Changes to a minibinder against Rv1276c

The binder covered a mostly helical surface of Rv1276c, an uncharacterized protein from Mycobacterium tuberculosis, where nonpolar side chains lay among serines and glutamates. The 86-residue minibinder met this surface with its third and fourth helices. Every structure and binding effect described here was a computational prediction, not a measurement.

Target sequence: MRHAKSAYPDGIADHDRPLAPRGIREAGLAGGWLRANLPAVDAVLCSTATRARQTLAHTGIDAPARYAERLYGAAPGTVIEEINRVGDNVTTLLVVGHEPTTSALAIVLASISGTDAAVAERISEKFPTSGIAVLRVAGHWADVEPGCAALVGFHVPR

Starting binder sequence: SSDELIEFLESSIEKAESEKEKAELREIYEKVKGVKDDDFEALVEILKALFILAIRAAEEGDPKYIELFRELMEIVARMWNEGSRR

In silico complex, binder last:
Amino acid sequence: MRHAKSAYPDGIADHDRPLAPRGIREAGLAGGWLRANLPAVDAVLCSTATRARQTLAHTGIDAPARYAERLYGAAPGTVIEEINRVGDNVTTLLVVGHEPTTSALAIVLASISGTDAAVAERISEKFPTSGIAVLRVAGHWADVEPGCAALVGFHVPR
Amino acid sequence: SSDELIEFLESSIEKAESEKEKAELREIYEKVKGVKDDDFEALVEILKALFILAIRAAEEGDPKYIELFRELMEIVARMWNEGSRR
């Protein structure tokens, strides 16, 4: 998931920029969509950026969260390393991060043969704030690598 | 590096077997011009372009871009990791 719409208050560092009012509403809509359309999220990897933390908070997701500074402006490989540390008791993982990382991660993890073409087209056009890419992963989190998943969904809460 | 990315696409265009394939790869090649090693948004746009070609070809049962996409991912990963050390 890409963090929700952020504000630009004067004198605030980028890492600490909060959500805008629209971002708060859309994070809530994203949480509603996740509960209605997917198995319950039972773990979260989240960037330490204020806008990412606030996005997660406004989704209403009640799952253990790991906040990692490495996820703030991360390369896809860095996110995969954090995913590889997730325990096998987790069935549905949410990652809250930033563009362009969210786009790159989705397409790097996707298997070409297992990907829905319409979903791939949507992500390739844009990955807006509060956007959610859905990937189906088989096997252990420790074995997550490029090309391992099926890119099966993309949702933009409005 | 940007040079490695340019050379990869030039070689891929030269090796392509059809004029349709060459034209598709030339469009991606035009995106590479002027891309700096640390322009991660531009690198992702290049990844997206070849990803979509691979997806469209595979939907028609043609695997022709899958290996090229894998090679491109490796180049971009190296460039992104090196650019992130600034």

Each round changed only binder residues and was compared with the incumbent, the best design up to that point.

Round 1. Glu41→Tyr and Arg56→Lys altered helix 3, where Glu41 had touched target Pro100 and Arg56 had formed a salt bridge with target Glu121. With both changes, the binder was predicted to bind about as before. The tyrosine kept Pro100 and hydrogen-bonded to the backbone of target Glu99, while the lysine, also positively charged, preserved the bridge. The starting design remained the incumbent.

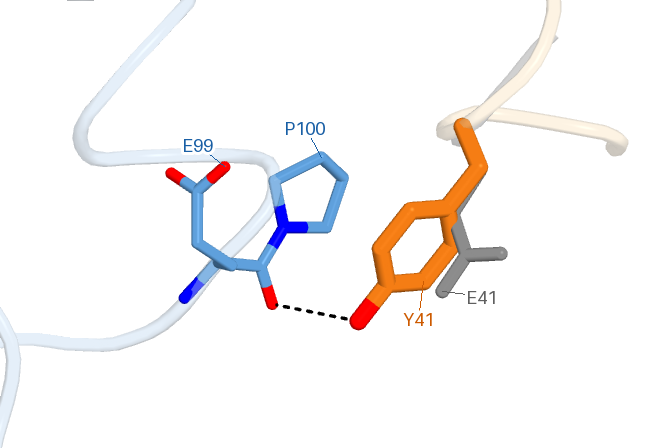
Glu41→Tyr beside target Glu99 and Pro100, with the old side chain gray, the new one orange and target residues blue. Dashes in these pictures mark polar contacts in a single prediction; some don't hold up in repeat predictions, and the text doesn't count them.

Round 2. Phe51→Arg, Ile55→Ala and Ile66→Thr replaced residues that converged on target Ile112, with Phe51 also meeting target Ile107, Ala110 and Ala120. The variant was expected to bind far less avidly than the incumbent. No reliable placement emerged, plausibly because a charge and smaller side chains suited this nonpolar patch poorly.

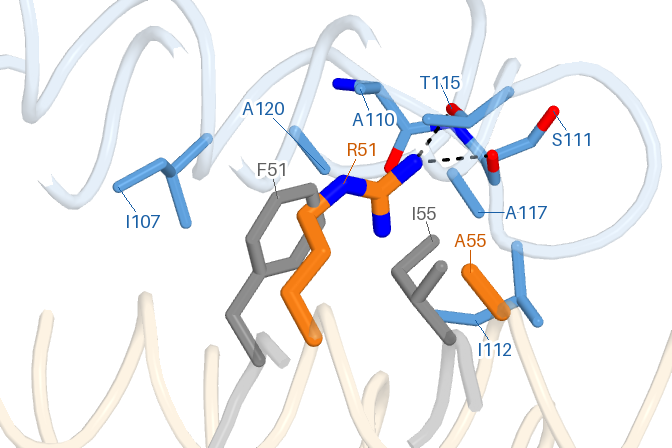
Phe51→Arg and Ile55→Ala near target Ile107, Ile112 and Ala120.

Round 3. Leu47→Met, Lys48→Arg and Ile55→Gly came together. Leu47 had grazed target Ile107, Lys48 had rested on target Ser124, and Ile55 had covered target Ile112, Thr115, Ala117 and Ala120. In the model this looked like a much worse binder, with no dependable position on the target. Glycine removes a side chain and destabilizes helices, making it a plausible but unproven cause.

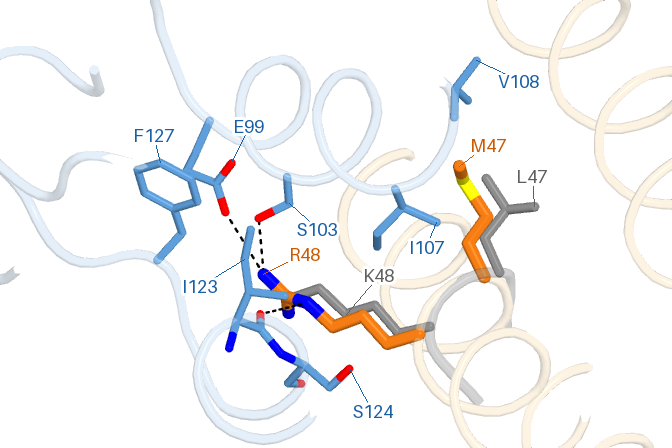
Lys48→Arg and Leu47→Met near target Ile107 and Ser124.

Round 4. Phe51→Met replaced the ring in the target's nonpolar patch, and Arg56→Lys again altered the partner of target Glu121. Predicted binding was greatly reduced. The salt bridge survived, but methionine retained target Ile107 and Ala120 while losing Ala110 and Ile112. Since Lys56 had been tolerated in round 1, the missing ring was the likelier cause.

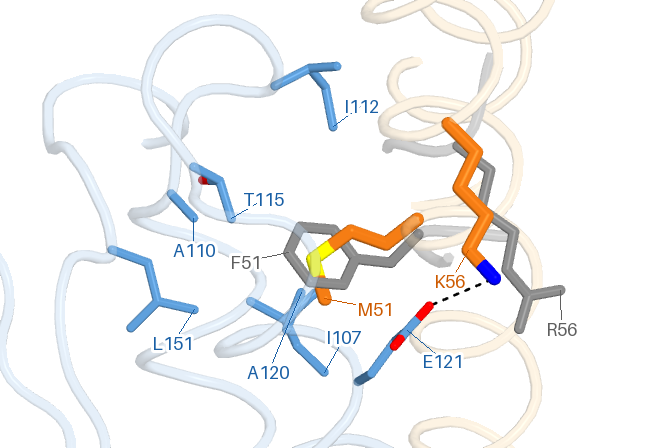
Phe51→Met and Arg56→Lys with target Ile107, Ile112, Ala120 and Glu121.

Round 5. Phe51→Trp was paired with Met73→Leu in helix 4, where methionine had lain against target Val108. The modeled changes appeared to leave binding unaffected, and the incumbent stayed. Tryptophan traded target Ala110 and Ile112 for Ile123 and Leu151, while leucine only brushed Val108. A large aromatic side chain could apparently make up lost contacts elsewhere.

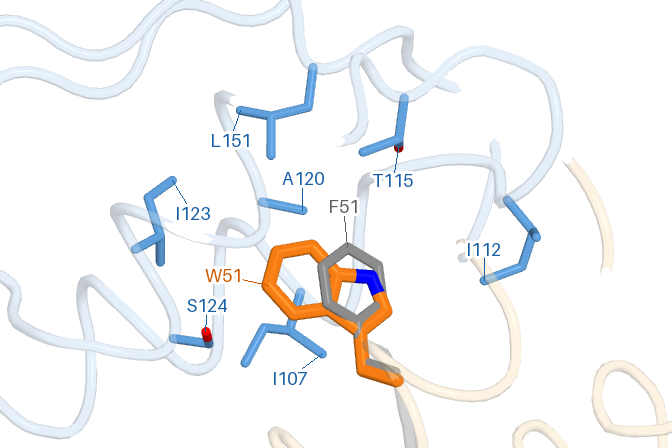
Phe51→Trp among target Ile107, Ile123 and Leu151.

Round 6. Lys48→Leu and Phe51→Val replaced the residues lying against target Ser124 and the Ile107 patch, respectively. The binder was now predicted to bind far less readily, and its placement was uncertain. Valine was probably too short to stand in for the ring, though losing the lysine may also have mattered.

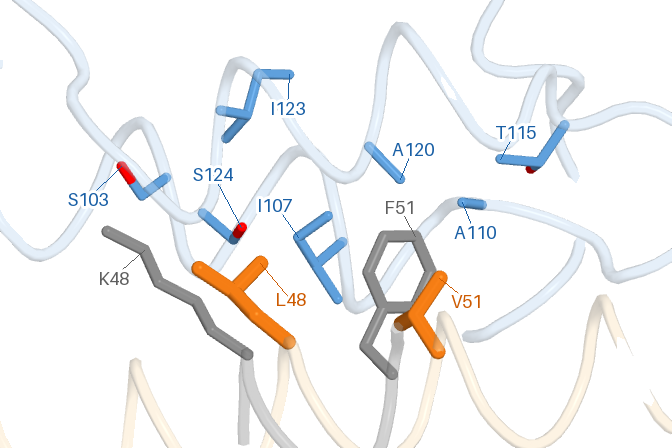
Phe51→Val and Lys48→Leu near target Ile107, Ala120 and Ser124.

Round 7. Phe51→Leu and Ala54→Gly altered neighbors of target Ile112. The variant was expected to bind less avidly than the incumbent. Leucine held only target Ile107 and Ala120, and glycine scarcely reached Ile112. Binder Ile55 and Phe69 also left Ile112, and the Arg56 salt bridge disappeared. Smaller side chains seemed to leave this part of the target poorly covered.

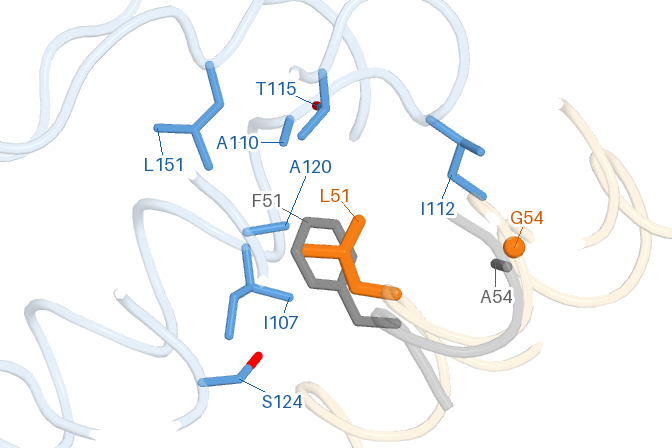
Phe51→Leu and Ala54→Gly near target Ile107, Ile112 and Ala120.

Round 8. Val44→Gln and Lys48→Thr changed the residues touching target Pro100 and Ser124, respectively. The computed result looked like a much worse binder. Both contacts persisted, and glutamine added a hydrogen bond to target Ser103, but binder Glu41, Arg56 and Phe69 lost their contacts with target Pro100, Glu121 and Ile112. A short, branched threonine may have seated the helix less well than lysine.

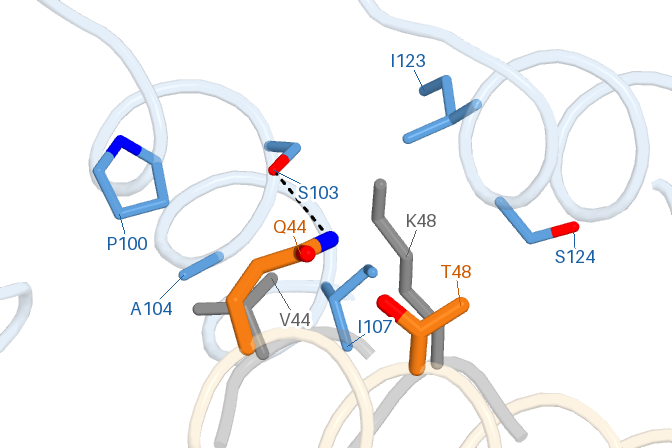
Lys48→Thr and Val44→Gln near target Pro100, Ser103 and Ser124.

Round 9. Leu47→Lys and Glu59→Phe replaced residues just within reach of target Ile107 and Ala117, while Trp80→Val replaced a ring spanning target Ala74, Ala75, Pro76, Pro100 and Ala104. Predicted binding fell sharply, and no trustworthy arrangement was found. Losing the broad ring or putting a charge beside Ile107 could each have contributed.

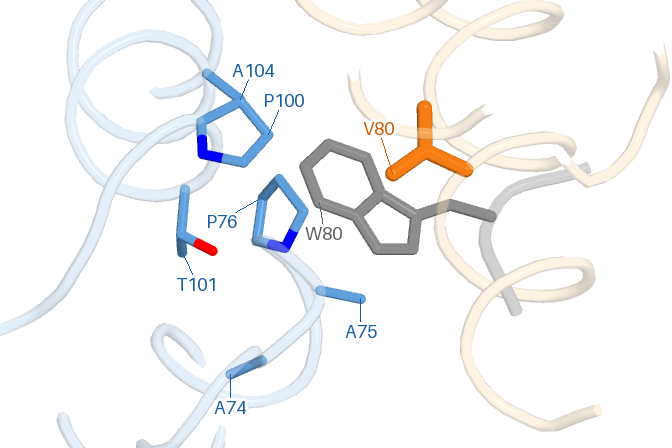
Trp80→Val, laid onto the earlier design's pose, near target Pro76, Pro100 and Ala104.

Round 10. Glu45→Asp and Lys48→Val shortened residues beside target Ser124, which Glu45 had only skimmed. In the model, the pair appeared to impair binding. Aspartate made no lasting contact, while valine touched target Ile107 and Ser124. Binder Ile52 lost Ser124 and Phe69 lost target Ile112, so small shifts elsewhere may have outweighed the added nonpolar contact.

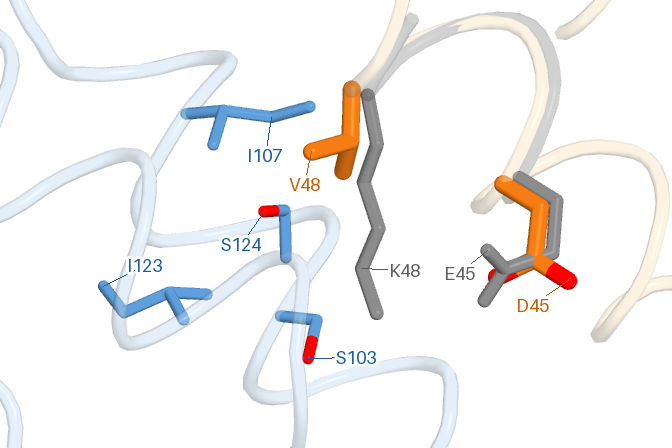
Lys48→Val and Glu45→Asp near target Ile107 and Ser124.

Round 11. Val44→Leu enlarged the residue on target Pro100, while Arg70→Gln and Glu74→Phe changed helix 4 positions that had lacked steady contacts. The binder was now predicted to bind more readily, and it became the incumbent with all three changes. Leucine extended to target Ser103 and Ala104, glutamine met Ile112, and phenylalanine reached Pro146. Binder Lys48 gained a hydrogen bond to the target's Ser124 backbone. Broader coverage probably outweighed losses that included the Arg56 salt bridge, though no change was tested alone.

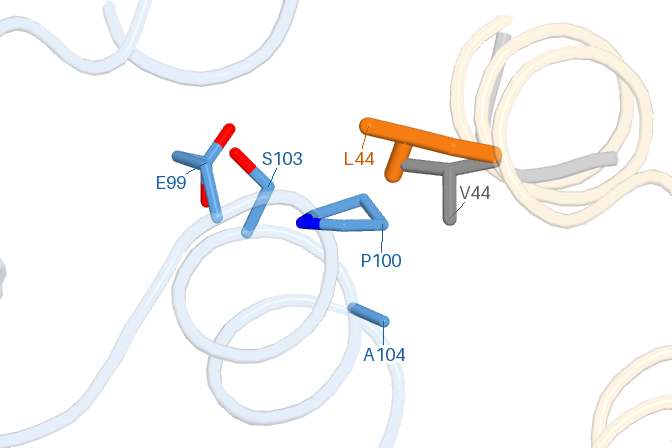
Val44→Leu beside target Pro100, Ser103 and Ala104.

Round 12. Glu41→Arg and Leu44→His replaced the side chains resting on target Pro100. The variant was expected to bind about as well as the incumbent, which was retained. Arginine made no steady contact. Histidine kept Pro100 and hydrogen-bonded to target Ser103, perhaps offsetting its lost contact with Ala104 and the loss of the hydrogen bond from binder Lys48.

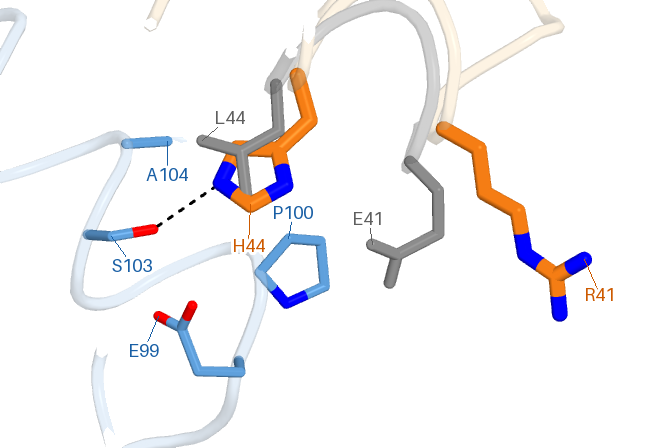
Leu44→His and Glu41→Arg near target Pro100 and Ser103.

Round 13. Lys48→His and Phe74→Asn changed the partners of target Ser124 and Pro146, respectively. The modeled variant looked like a worse binder than the incumbent. Histidine preserved the backbone hydrogen bond and added target Ile107, but asparagine hardly reached Pro146, and binder Met73 lost its contact with Ile107. Weaker nonpolar packing along helix 4 was one possible reason.

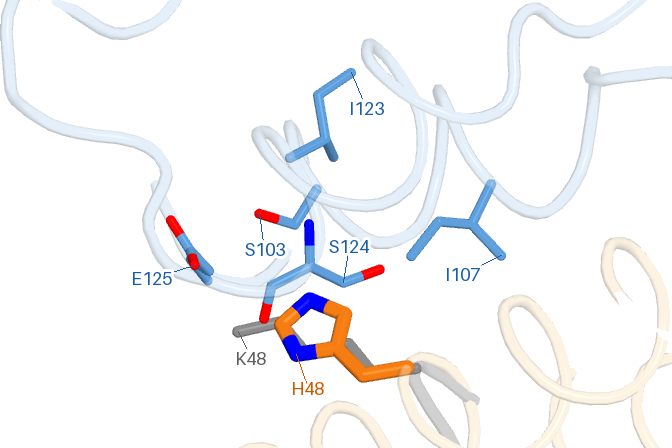
Lys48→His near target Ile107 and Ser124.

Round 14. Phe51→Tyr added a hydroxyl to the ring on the target's Ile107 patch, and Trp80→Asn replaced the ring over target Pro76 and Pro100. Predicted binding was reduced. Tyrosine kept all of phenylalanine's contacts, whereas asparagine merely grazed target Ala75. The binder shifted, bringing its Phe40 onto both prolines. This pointed toward the lost tryptophan, although a cost from the hydroxyl could not be excluded.

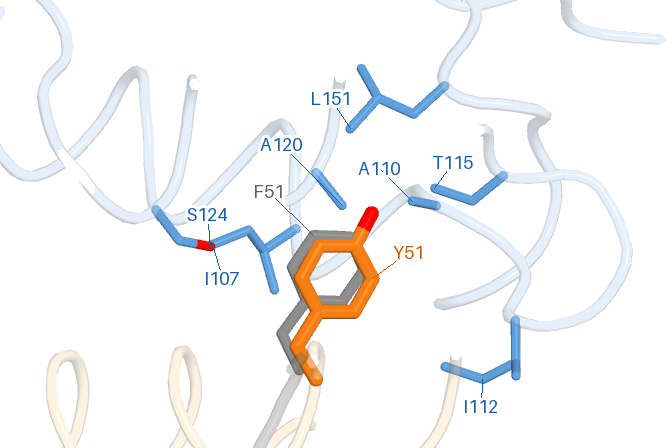
Phe51→Tyr among target Ile107, Ala110, Ile112 and Leu151.

Round 15. Ile66→Glu and Met73→Ile changed helix 4 residues then touching target Ile112 and Ile107, respectively. The modeled pair appeared to enhance binding, and both were carried into the new incumbent. Glutamate still lay against Ile112, and the new isoleucine covered both Ile107 and target Val108. Binder Gln70 gained a hydrogen bond to the target's Ala110 backbone, and binder Phe74 added target Gly147. Helix 4 seemed to fit more closely, though neither change could be credited alone.

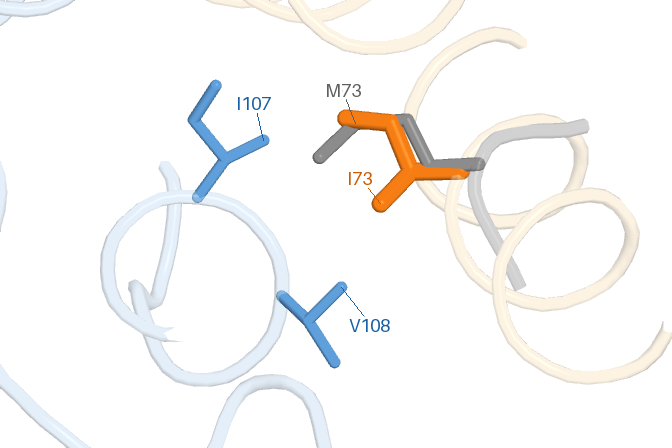
Met73→Ile beside target Ile107 and Val108.

Round 16. Phe40→Leu, Glu66→Gly and Phe74→Leu came together. Phe40 had brushed target Pro100, Glu66 had touched target Ile112, and Phe74 had covered target Pro146 and Gly147. The binder was predicted to bind as before, so the incumbent stood. Leu40 settled onto Pro100, Gly66 made no lasting contact, and Leu74 kept Pro146. The gains and losses may have balanced.

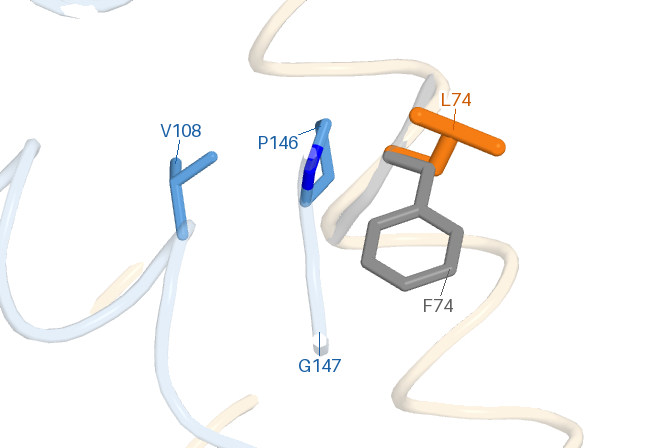
Phe74→Leu near target Pro146 and Gly147.

The best design came from round 15 and carried Val44→Leu, Ile66→Glu, Arg70→Gln, Met73→Ile and Glu74→Phe. It was predicted to bind better than the starting design, through a confidently modeled interface.

Final binder sequence: SSDELIEFLESSIEKAESEKEKAELREIYEKVKGVKDDDFEALLEILKALFILAIRAAEEGDPKYEELFQELIFIVARMWNEGSRR

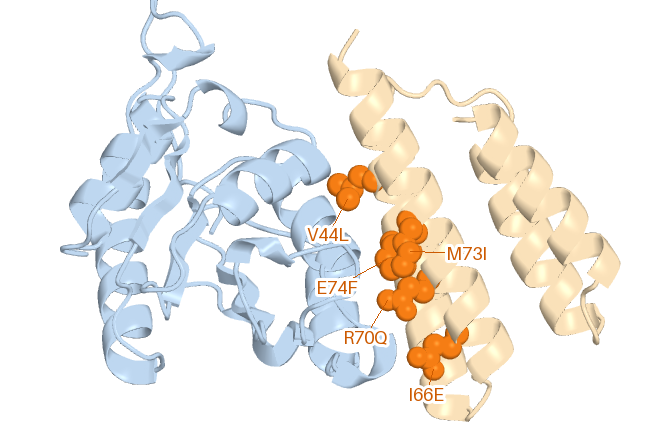
The final complex, with the target pale blue, the binder pale orange and side chains that differ from the start as orange spheres.

The predictions favored broad nonpolar coverage of this target, although every round combined changes and individual preferences remained inferences. On binder helix 3, they favored a large aromatic at 51 over target Ile107 and Ala120, with Ala54 and Ile55 covering the adjacent surface. Leucine or histidine suited position 44 beside target Pro100. Lysine was the safest choice at 48, by target Ser124, since every variant replacing it fared worse.

On binder helix 4, they favored Gln70 at the target's Ala110 backbone, Ile73 against target Ile107 and Val108, phenylalanine or leucine at 74 on target Pro146, and Trp80 across target Pro76 and Pro100. Binder positions 41 and 66 were permissive, and the salt bridge to target Glu121 appeared dispensable. The predictions argued against non-aromatic residues at 51, shrinking 55 or 80, and counting on a new hydrogen bond to improve a design by itself.